Substitutions in a nanobody designed against ribosomal protein uL29

The target is large ribosomal subunit protein uL29 from the Parcubacteria group.

Target sequence: MDIVALRTKSPQELDALLTDARARLSDLRFRLHAHELKNVHEIRETRRTIARILTIRNSRKPQADSRKPSVRVPA

Starting nanobody, numbered sequentially rather than by an antibody scheme: QVKLEESGGGLVQAGGSLRLSCAASERSLSSLNMAWFRQAPGAEREFVAVISKSGGITYYADSVKGRFTISRDNAKVTVYLQMNNLKREDTAVYFCAVSKYLIDYPEPSRYDYWGQGTQVTVSS

In silico complex, binder last:
């Protein structure tokens, strides 16, 4: 997916897309294992999209750790 | 055989409205994400809108945001596109499509089944 399109998504939307992309990756890996995957480049494309989503989530947080909320709490 | 059948296209004046429908032949398609694409003469097929399988997530192309609304009726296995404030640049053949996954929803190559298309022509 185009990184520009991904940058327009809310944190909740990115989480839903990440879950969806991980489900697709799992399905593609299963098909590969079963010798039923016609286009192995789909795995690389899906992994690239996952990486882009994670990068965008990290860039929206003041901290490097994406497990914390992106909201900065001032003292 | 899986079939998607679009309807509701036609000729409309600029500023007018149309509602497109796309009915699926198989109930199994009610578990898929549903999308609309369009193709003007001499152009590539372009993403218009998508609605998730649950109906809770919608995305729109920037060119149609605020004017078009996608919705679905899973009991009828049907997706709708309400098109308001139509412009000349909206003139195209509109296609419905379905996909198991929502990721990469703007990419036509990610859609498994396609309708035959319905013509929308916006005049004046």

Every structure and binding effect described here is a computational prediction, not a measurement.

The first candidate, I57S/Y101R/Y105S, is predicted to impair binding relative to the starting design. In the starting nanobody, Y101 in CDR3 lies against the target's helical residues D20, A23, R24 and D27 and hydrogen bonds to D27. Y105 in the same loop covers target M1 and K9 and hydrogen bonds to K9, while I57 in CDR2 only grazes target A16. The candidate cannot be placed reliably on the target. Losing two aromatic rings is a plausible cause, though no substitution is tested alone. The starting sequence remains the working design.

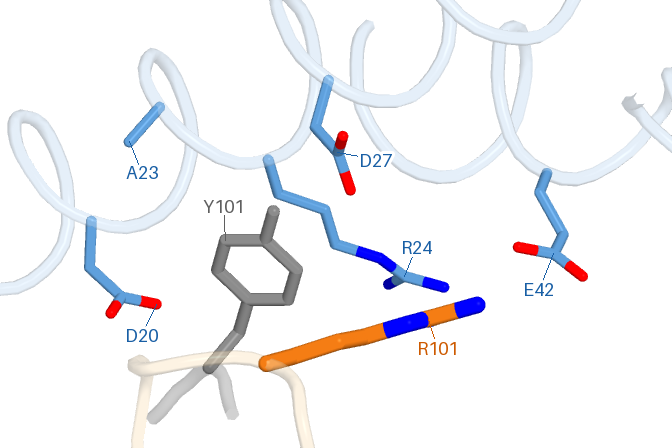
Y101R is overlaid on the earlier pose near target D20, A23, R24 and D27, with the old side chain in gray, the new one in orange and target residues in blue. The close-ups each come from a single predicted structure, whose polar contacts are dashed; the text counts only contacts that most of the models share.

With L102S/D104Y/Y105F, all in CDR3, predicted binding is weaker. In the working design, L102 rests on target L17, and D104 contacts target M1 and hydrogen bonds to its backbone. Serine offers L17 little nonpolar surface, tyrosine adds bulk beside M1, and phenylalanine lacks the hydroxyl that Y105 can offer target K9. Any of these could matter, but there is no dependable model of the new contacts.

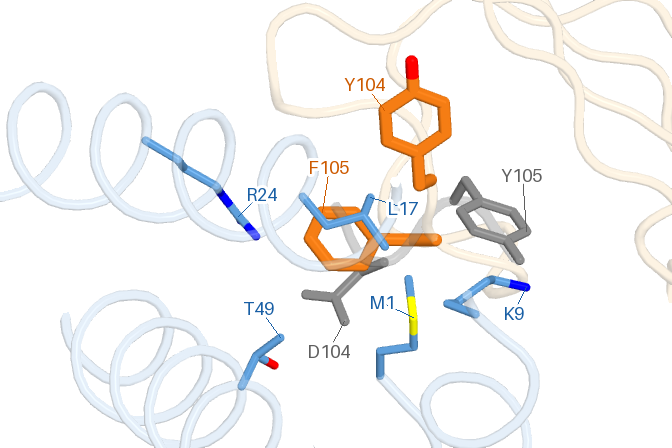
D104Y and Y105F are superimposed on the earlier pose, with target M1, K9 and L17.

Y101F on its own is predicted to improve binding and becomes the working design. The phenylalanine keeps the packing against target D20, A23, R24 and D27 and gives up the hydrogen bond to D27. This suggests that the ring is what the site rewards. Even charged residues offer carbon atoms to pack against, and a hydroxyl can cost as much to remove from water as its hydrogen bond returns.

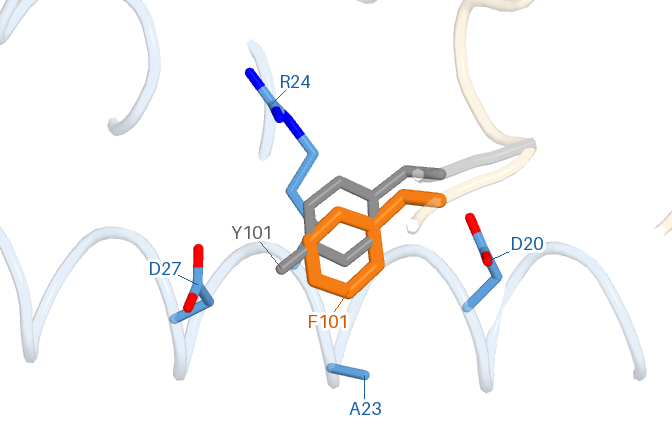
Y101F is shown with target D20, A23, R24 and D27.

S54N in CDR2 leaves predicted binding about the same and is not kept. Neither serine nor asparagine makes a lasting contact with the target, which fits a neutral exchange of small polar residues.

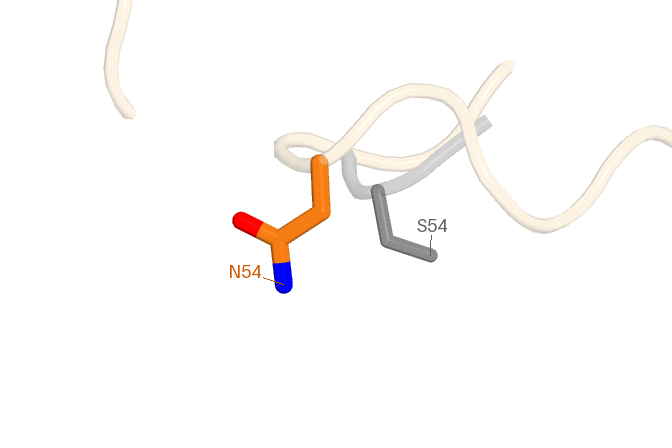
S54N is shown with no target residue close enough to draw.

Predicted binding is stronger with S54N/I57M/D104G, and all three substitutions enter the working design. M57 packs against target A16, which isoleucine only brushed, perhaps because methionine is longer and more flexible. G104 loses the aspartate's hydrogen bond and keeps only a marginal contact with target M1. N54 still has no steady partner and was neutral alone, so the gain probably comes from I57M, D104G or both.

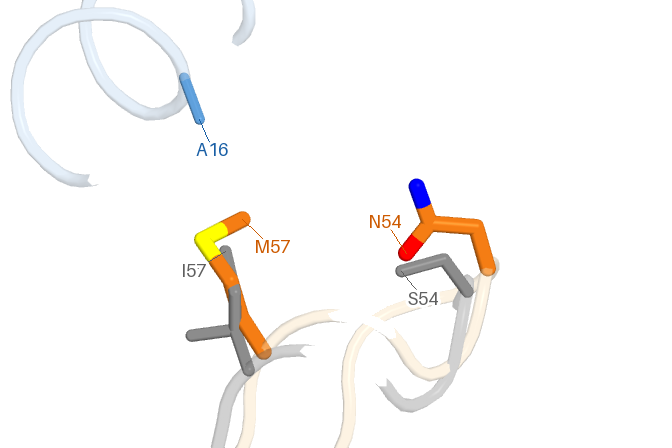
I57M and S54N are shown with target A16.

Y59D/F101D/L102K is predicted to impair binding severely. In the working design, Y59 in CDR2 lies against target K9 and E13 and hydrogen bonds to E13, while F101 and L102 cover helical residues from target L17 to D27. No convincing complex emerges for the candidate. In the old arrangement it would put acidic groups beside target E13, D20 and D27 and a charge against nonpolar L17, so both repulsion and lost packing may contribute.

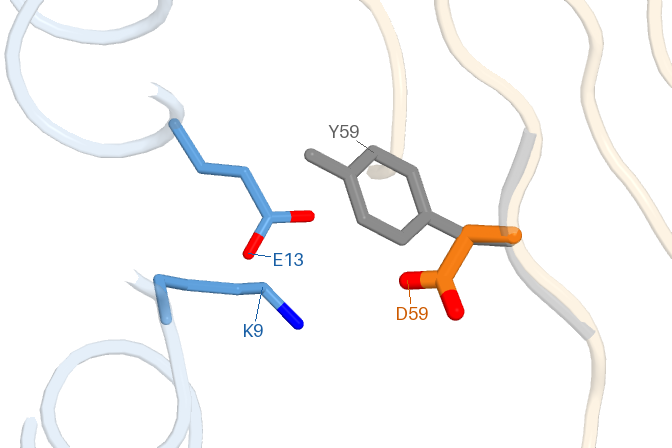
Y59D is laid onto the earlier pose beside target K9 and E13.

The single substitution Y59Q makes predicted binding much weaker. Glutamine only skims target K9 and loses both the packing and the hydrogen bond with E13. The losses reach CDR3, where the working design's salt bridge from K100 to target D27, the packing of I103 on target M1 and the hydrogen bond from Y105 to target K9 all disappear. Y59 therefore seems to help seat the whole nanobody, a job that a flexible amide cannot take over.

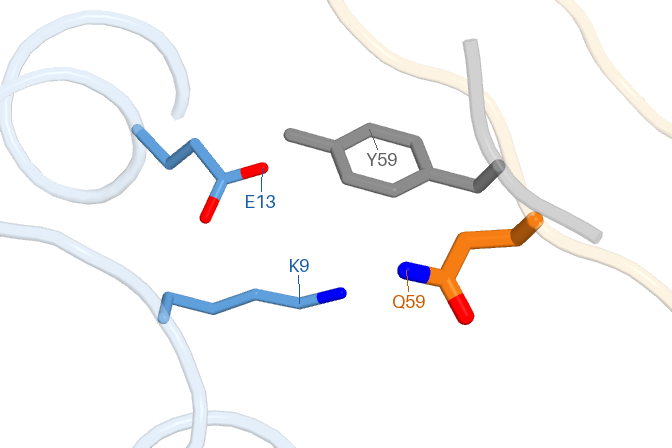
Y59Q is shown with target K9 and E13.

For Y59Q/L102I/Y105L/R110M, predicted binding is far weaker. The substitutions remove both tyrosines from around target K9, change the side-chain branching against target L17, and replace R110 of CDR3, which packs on target R24 despite their shared positive charge. The new contacts are uncertain. Y59Q alone carries a large penalty, so the result says little about the other three.

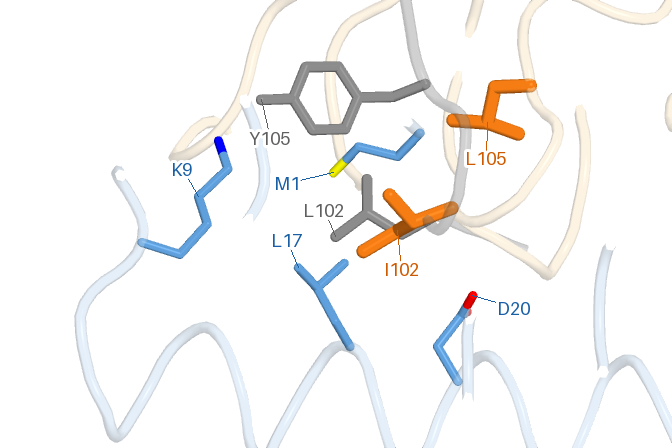
L102I and Y105L appear with target M1, K9, L17 and D20.

M57K/L102N/Y105L is also predicted to impair binding greatly. Charged or polar side chains replace the nonpolar ones on target A16 and L17, and leucine has neither the ring nor the hydroxyl that Y105 presents to target M1 and K9. The candidate has no well-defined position on the target, so a poor match to this nonpolar patch remains an inference.

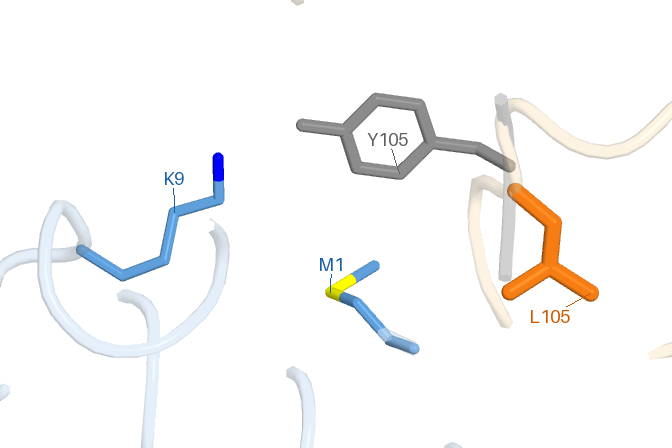
Y105L is overlaid on the earlier pose next to target M1 and K9.

With F101R alone, predicted binding is much weaker. Arginine might seem a good partner for target D20 and D27, but the site that phenylalanine covers also includes A23 and the positive R24, and the candidate yields no reliable complex. Together with Y101F and the earlier combination containing F101D, this points to a preference for a flat, uncharged surface over a charge of either sign.

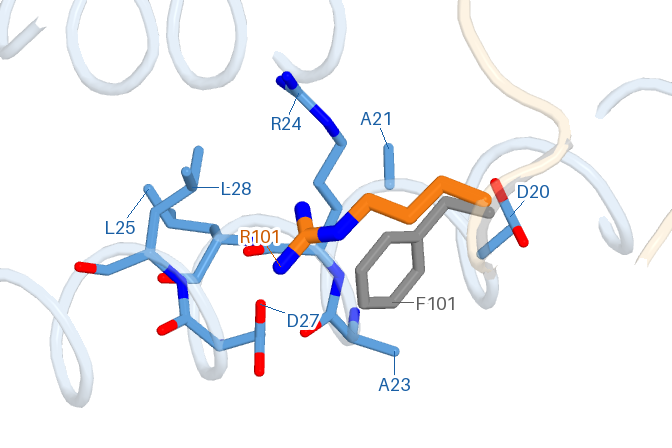
F101R is superimposed on the earlier pose among target D20, A23, R24 and D27.

G104E/Y105F/P106F is predicted to weaken binding sharply. All three positions sit by target M1, which G104 and P106 touch only lightly while Y105 packs against it and hydrogen bonds to target K9. Larger side chains may crowd this end of the target, and replacing both glycine and proline may reshape CDR3. The modelled complex is too uncertain to separate these effects from the loss of the hydroxyl.

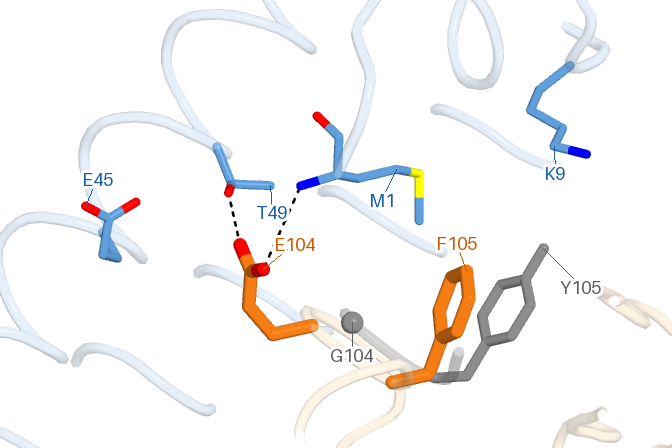
Y105F and G104E are shown with target M1, K9, E45 and T49.

Predicted binding is far weaker for M57I/F101Y/D112K. The first two substitutions restore the starting residues against target A16 and the stretch from D20 to D27, and the third reverses the charge of a CDR3 residue with no steady target contact. Tyrosine has already fared worse than phenylalanine at 101. However, the starting design could be placed on the target with I57 and Y101 and this candidate cannot, so D112K or the combination may add to the loss.

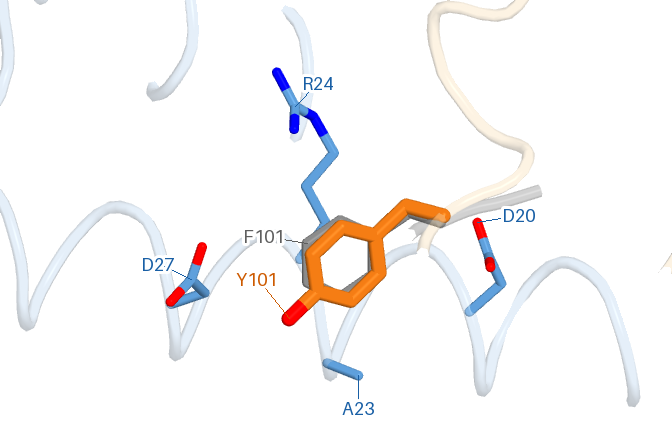
F101Y appears with target D20, A23, R24 and D27.

Y59F/I103H/Y105H is predicted to impair binding heavily. In the working design, I103 nestles among target M1, L17, A21 and T49 while its backbone hydrogen bonds to target D20. A polar histidine probably suits that largely nonpolar site poorly. The other substitutions remove the tyrosine hydroxyls facing target E13 and K9, and without a trustworthy pose the effects cannot be told apart.

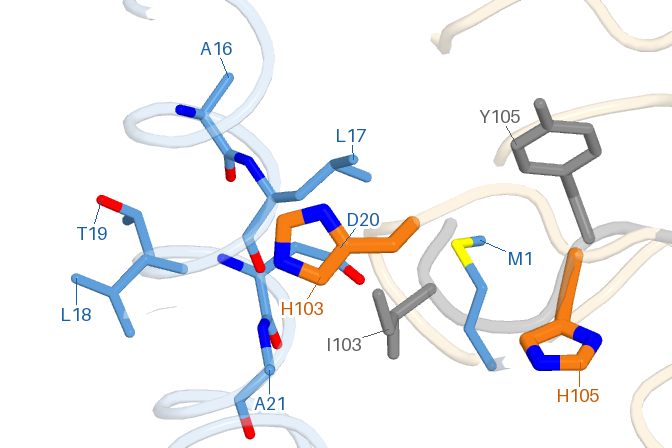
I103H and Y105H are laid onto the earlier pose, with target M1, L17, D20 and A21.

S31N/L32Y/S99A/D112E gives stronger predicted binding and becomes the working design. Positions 31 and 32 are in CDR1, 99 and 112 are in CDR3, and none holds a steady target contact before or after. Elsewhere, the nanobody's R110 gains a salt bridge to target E45. The substitutions may adjust how CDR3 sits, but the contacts do not show which is responsible.

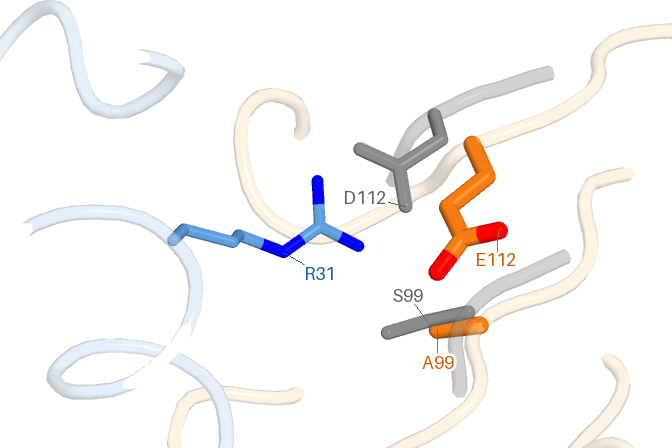
D112E and S99A are shown with target R31.

Against this working design, K100R/L102Y/Y105I/R110H makes predicted binding much weaker. It alters the residues that form salt bridges to target D27 and E45, puts a larger ring where leucine meets target L17, and removes the tyrosine that hydrogen bonds to target K9. Arginine keeps the charge at 100, whereas the shorter, mostly neutral histidine is unlikely to keep the bridge at 110. No credible pose is available to check this.

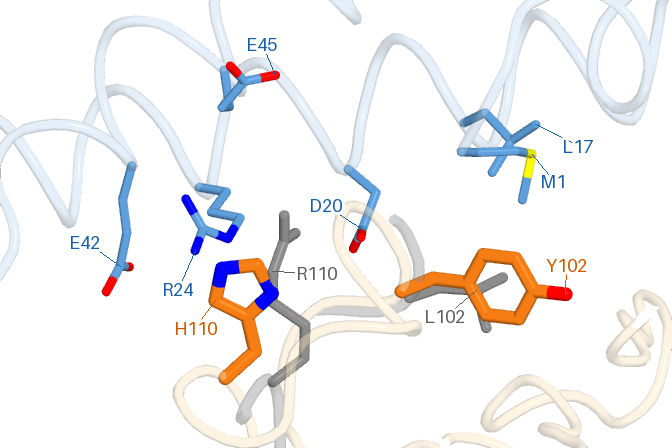
L102Y and R110H appear with target L17, D20, R24 and E45.

Y59R/L102S/G104R/Y105E is predicted to impair binding by a wide margin. Charged residues replace both tyrosines around target K9, serine withdraws nonpolar surface from target L17, and arginine replaces the small glycine by target M1. New charge pairs with target E13 and K9 are conceivable, but the candidate finds no clear binding position, which suggests that they do not make up for the lost packing.

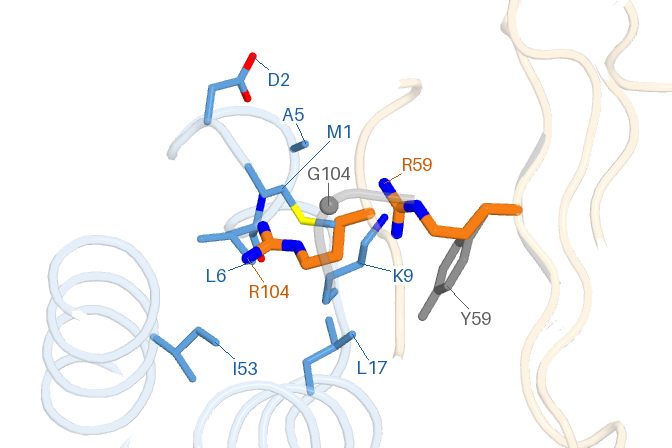
Y59R and G104R are overlaid on the earlier pose, with target M1, D2, K9 and L17.

With P108E in CDR3, predicted binding is essentially unchanged, and the working design keeps its proline. Neither residue engages the target consistently, and the loop appears to tolerate the exchange.

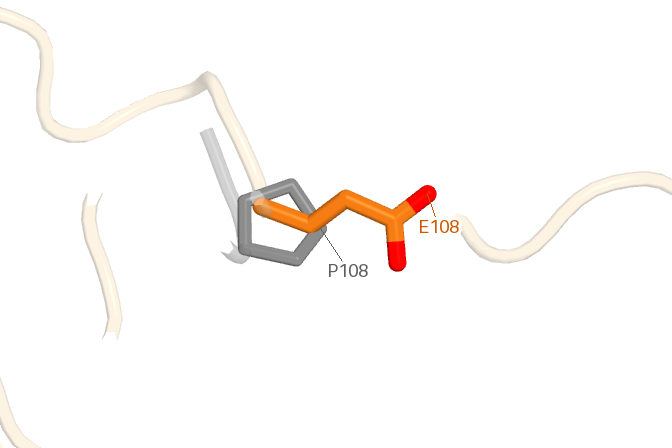
P108E is shown with no target residue within drawing range.

Predicted binding is much weaker with S30A/N31D/M57I/P106T. M57 in the working design packs against target E13 and A16, whereas isoleucine barely reaches A16. Positions 30, 31 and 106 have no steady target contact in either design. The lost packing agrees with the earlier candidates that favor methionine, but it may not explain so large a drop, and effects on loop shape or charge remain possible.

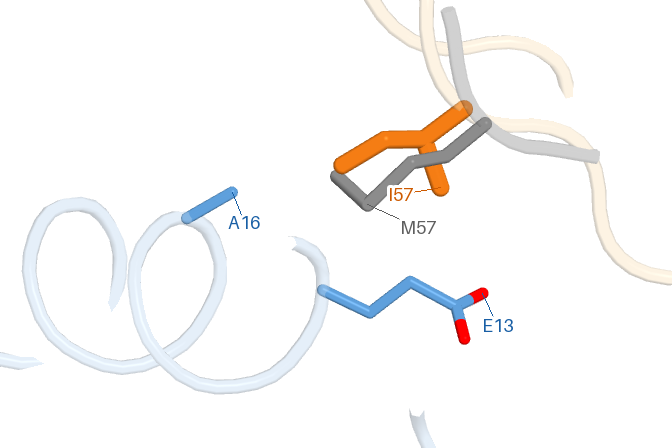
M57I is shown with target E13 and A16.

The best design overall carries S31N/L32Y/S54N/I57M/S99A/Y101F/D104G/D112E. Its predicted binding is far stronger than that of the starting nanobody, and its interface is modelled with moderate confidence.

Final sequence: QVKLEESGGGLVQAGGSLRLSCAASERSLSNYNMAWFRQAPGAEREFVAVISKNGGMTYYADSVKGRFTISRDNAKVTVYLQMNNLKREDTAVYFCAVAKFLIGYPEPSRYEYWGQGTQVTVSS

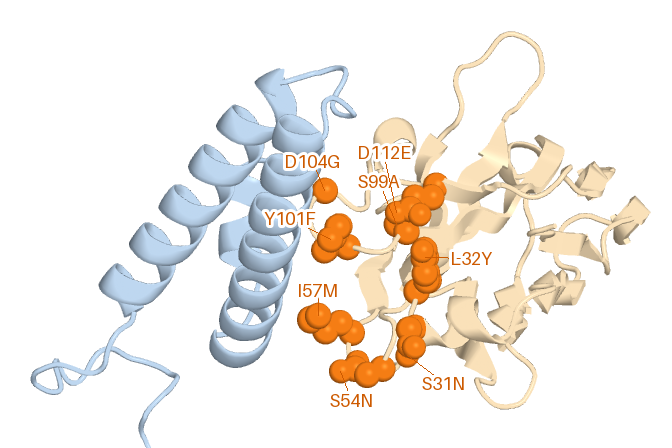
The whole final complex is shown with the target in pale blue, the nanobody in pale orange and the side chains that differ from the start as orange spheres.

The predictions favor a binder that lays aromatic and nonpolar side chains along the target's helical face, even where that face is charged. The firmest evidence comes from single substitutions. Nanobody position 101 does best with phenylalanine over target D20, A23, R24 and D27, ahead of tyrosine and far ahead of arginine. Position 59 strongly prefers tyrosine to glutamine against target K9 and E13.

The other preferences rest on modelled contacts and combined substitutions. They favor a long, flexible methionine at 57 against target E13 and A16, and aliphatic L102 and I103 around target L17, with their backbones hydrogen bonded to target D20. They also favor a small residue at 104 and tyrosine at 105 by target M1 and K9, with positive K100 and R110 paired to target D27 and E45. Loop positions without direct contacts are worth exploring, since one group of substitutions there improves predicted binding. The predictions argue against trading the interface rings for charges, making the residues at 57, 102 or 103 polar, and adding bulk beside target M1.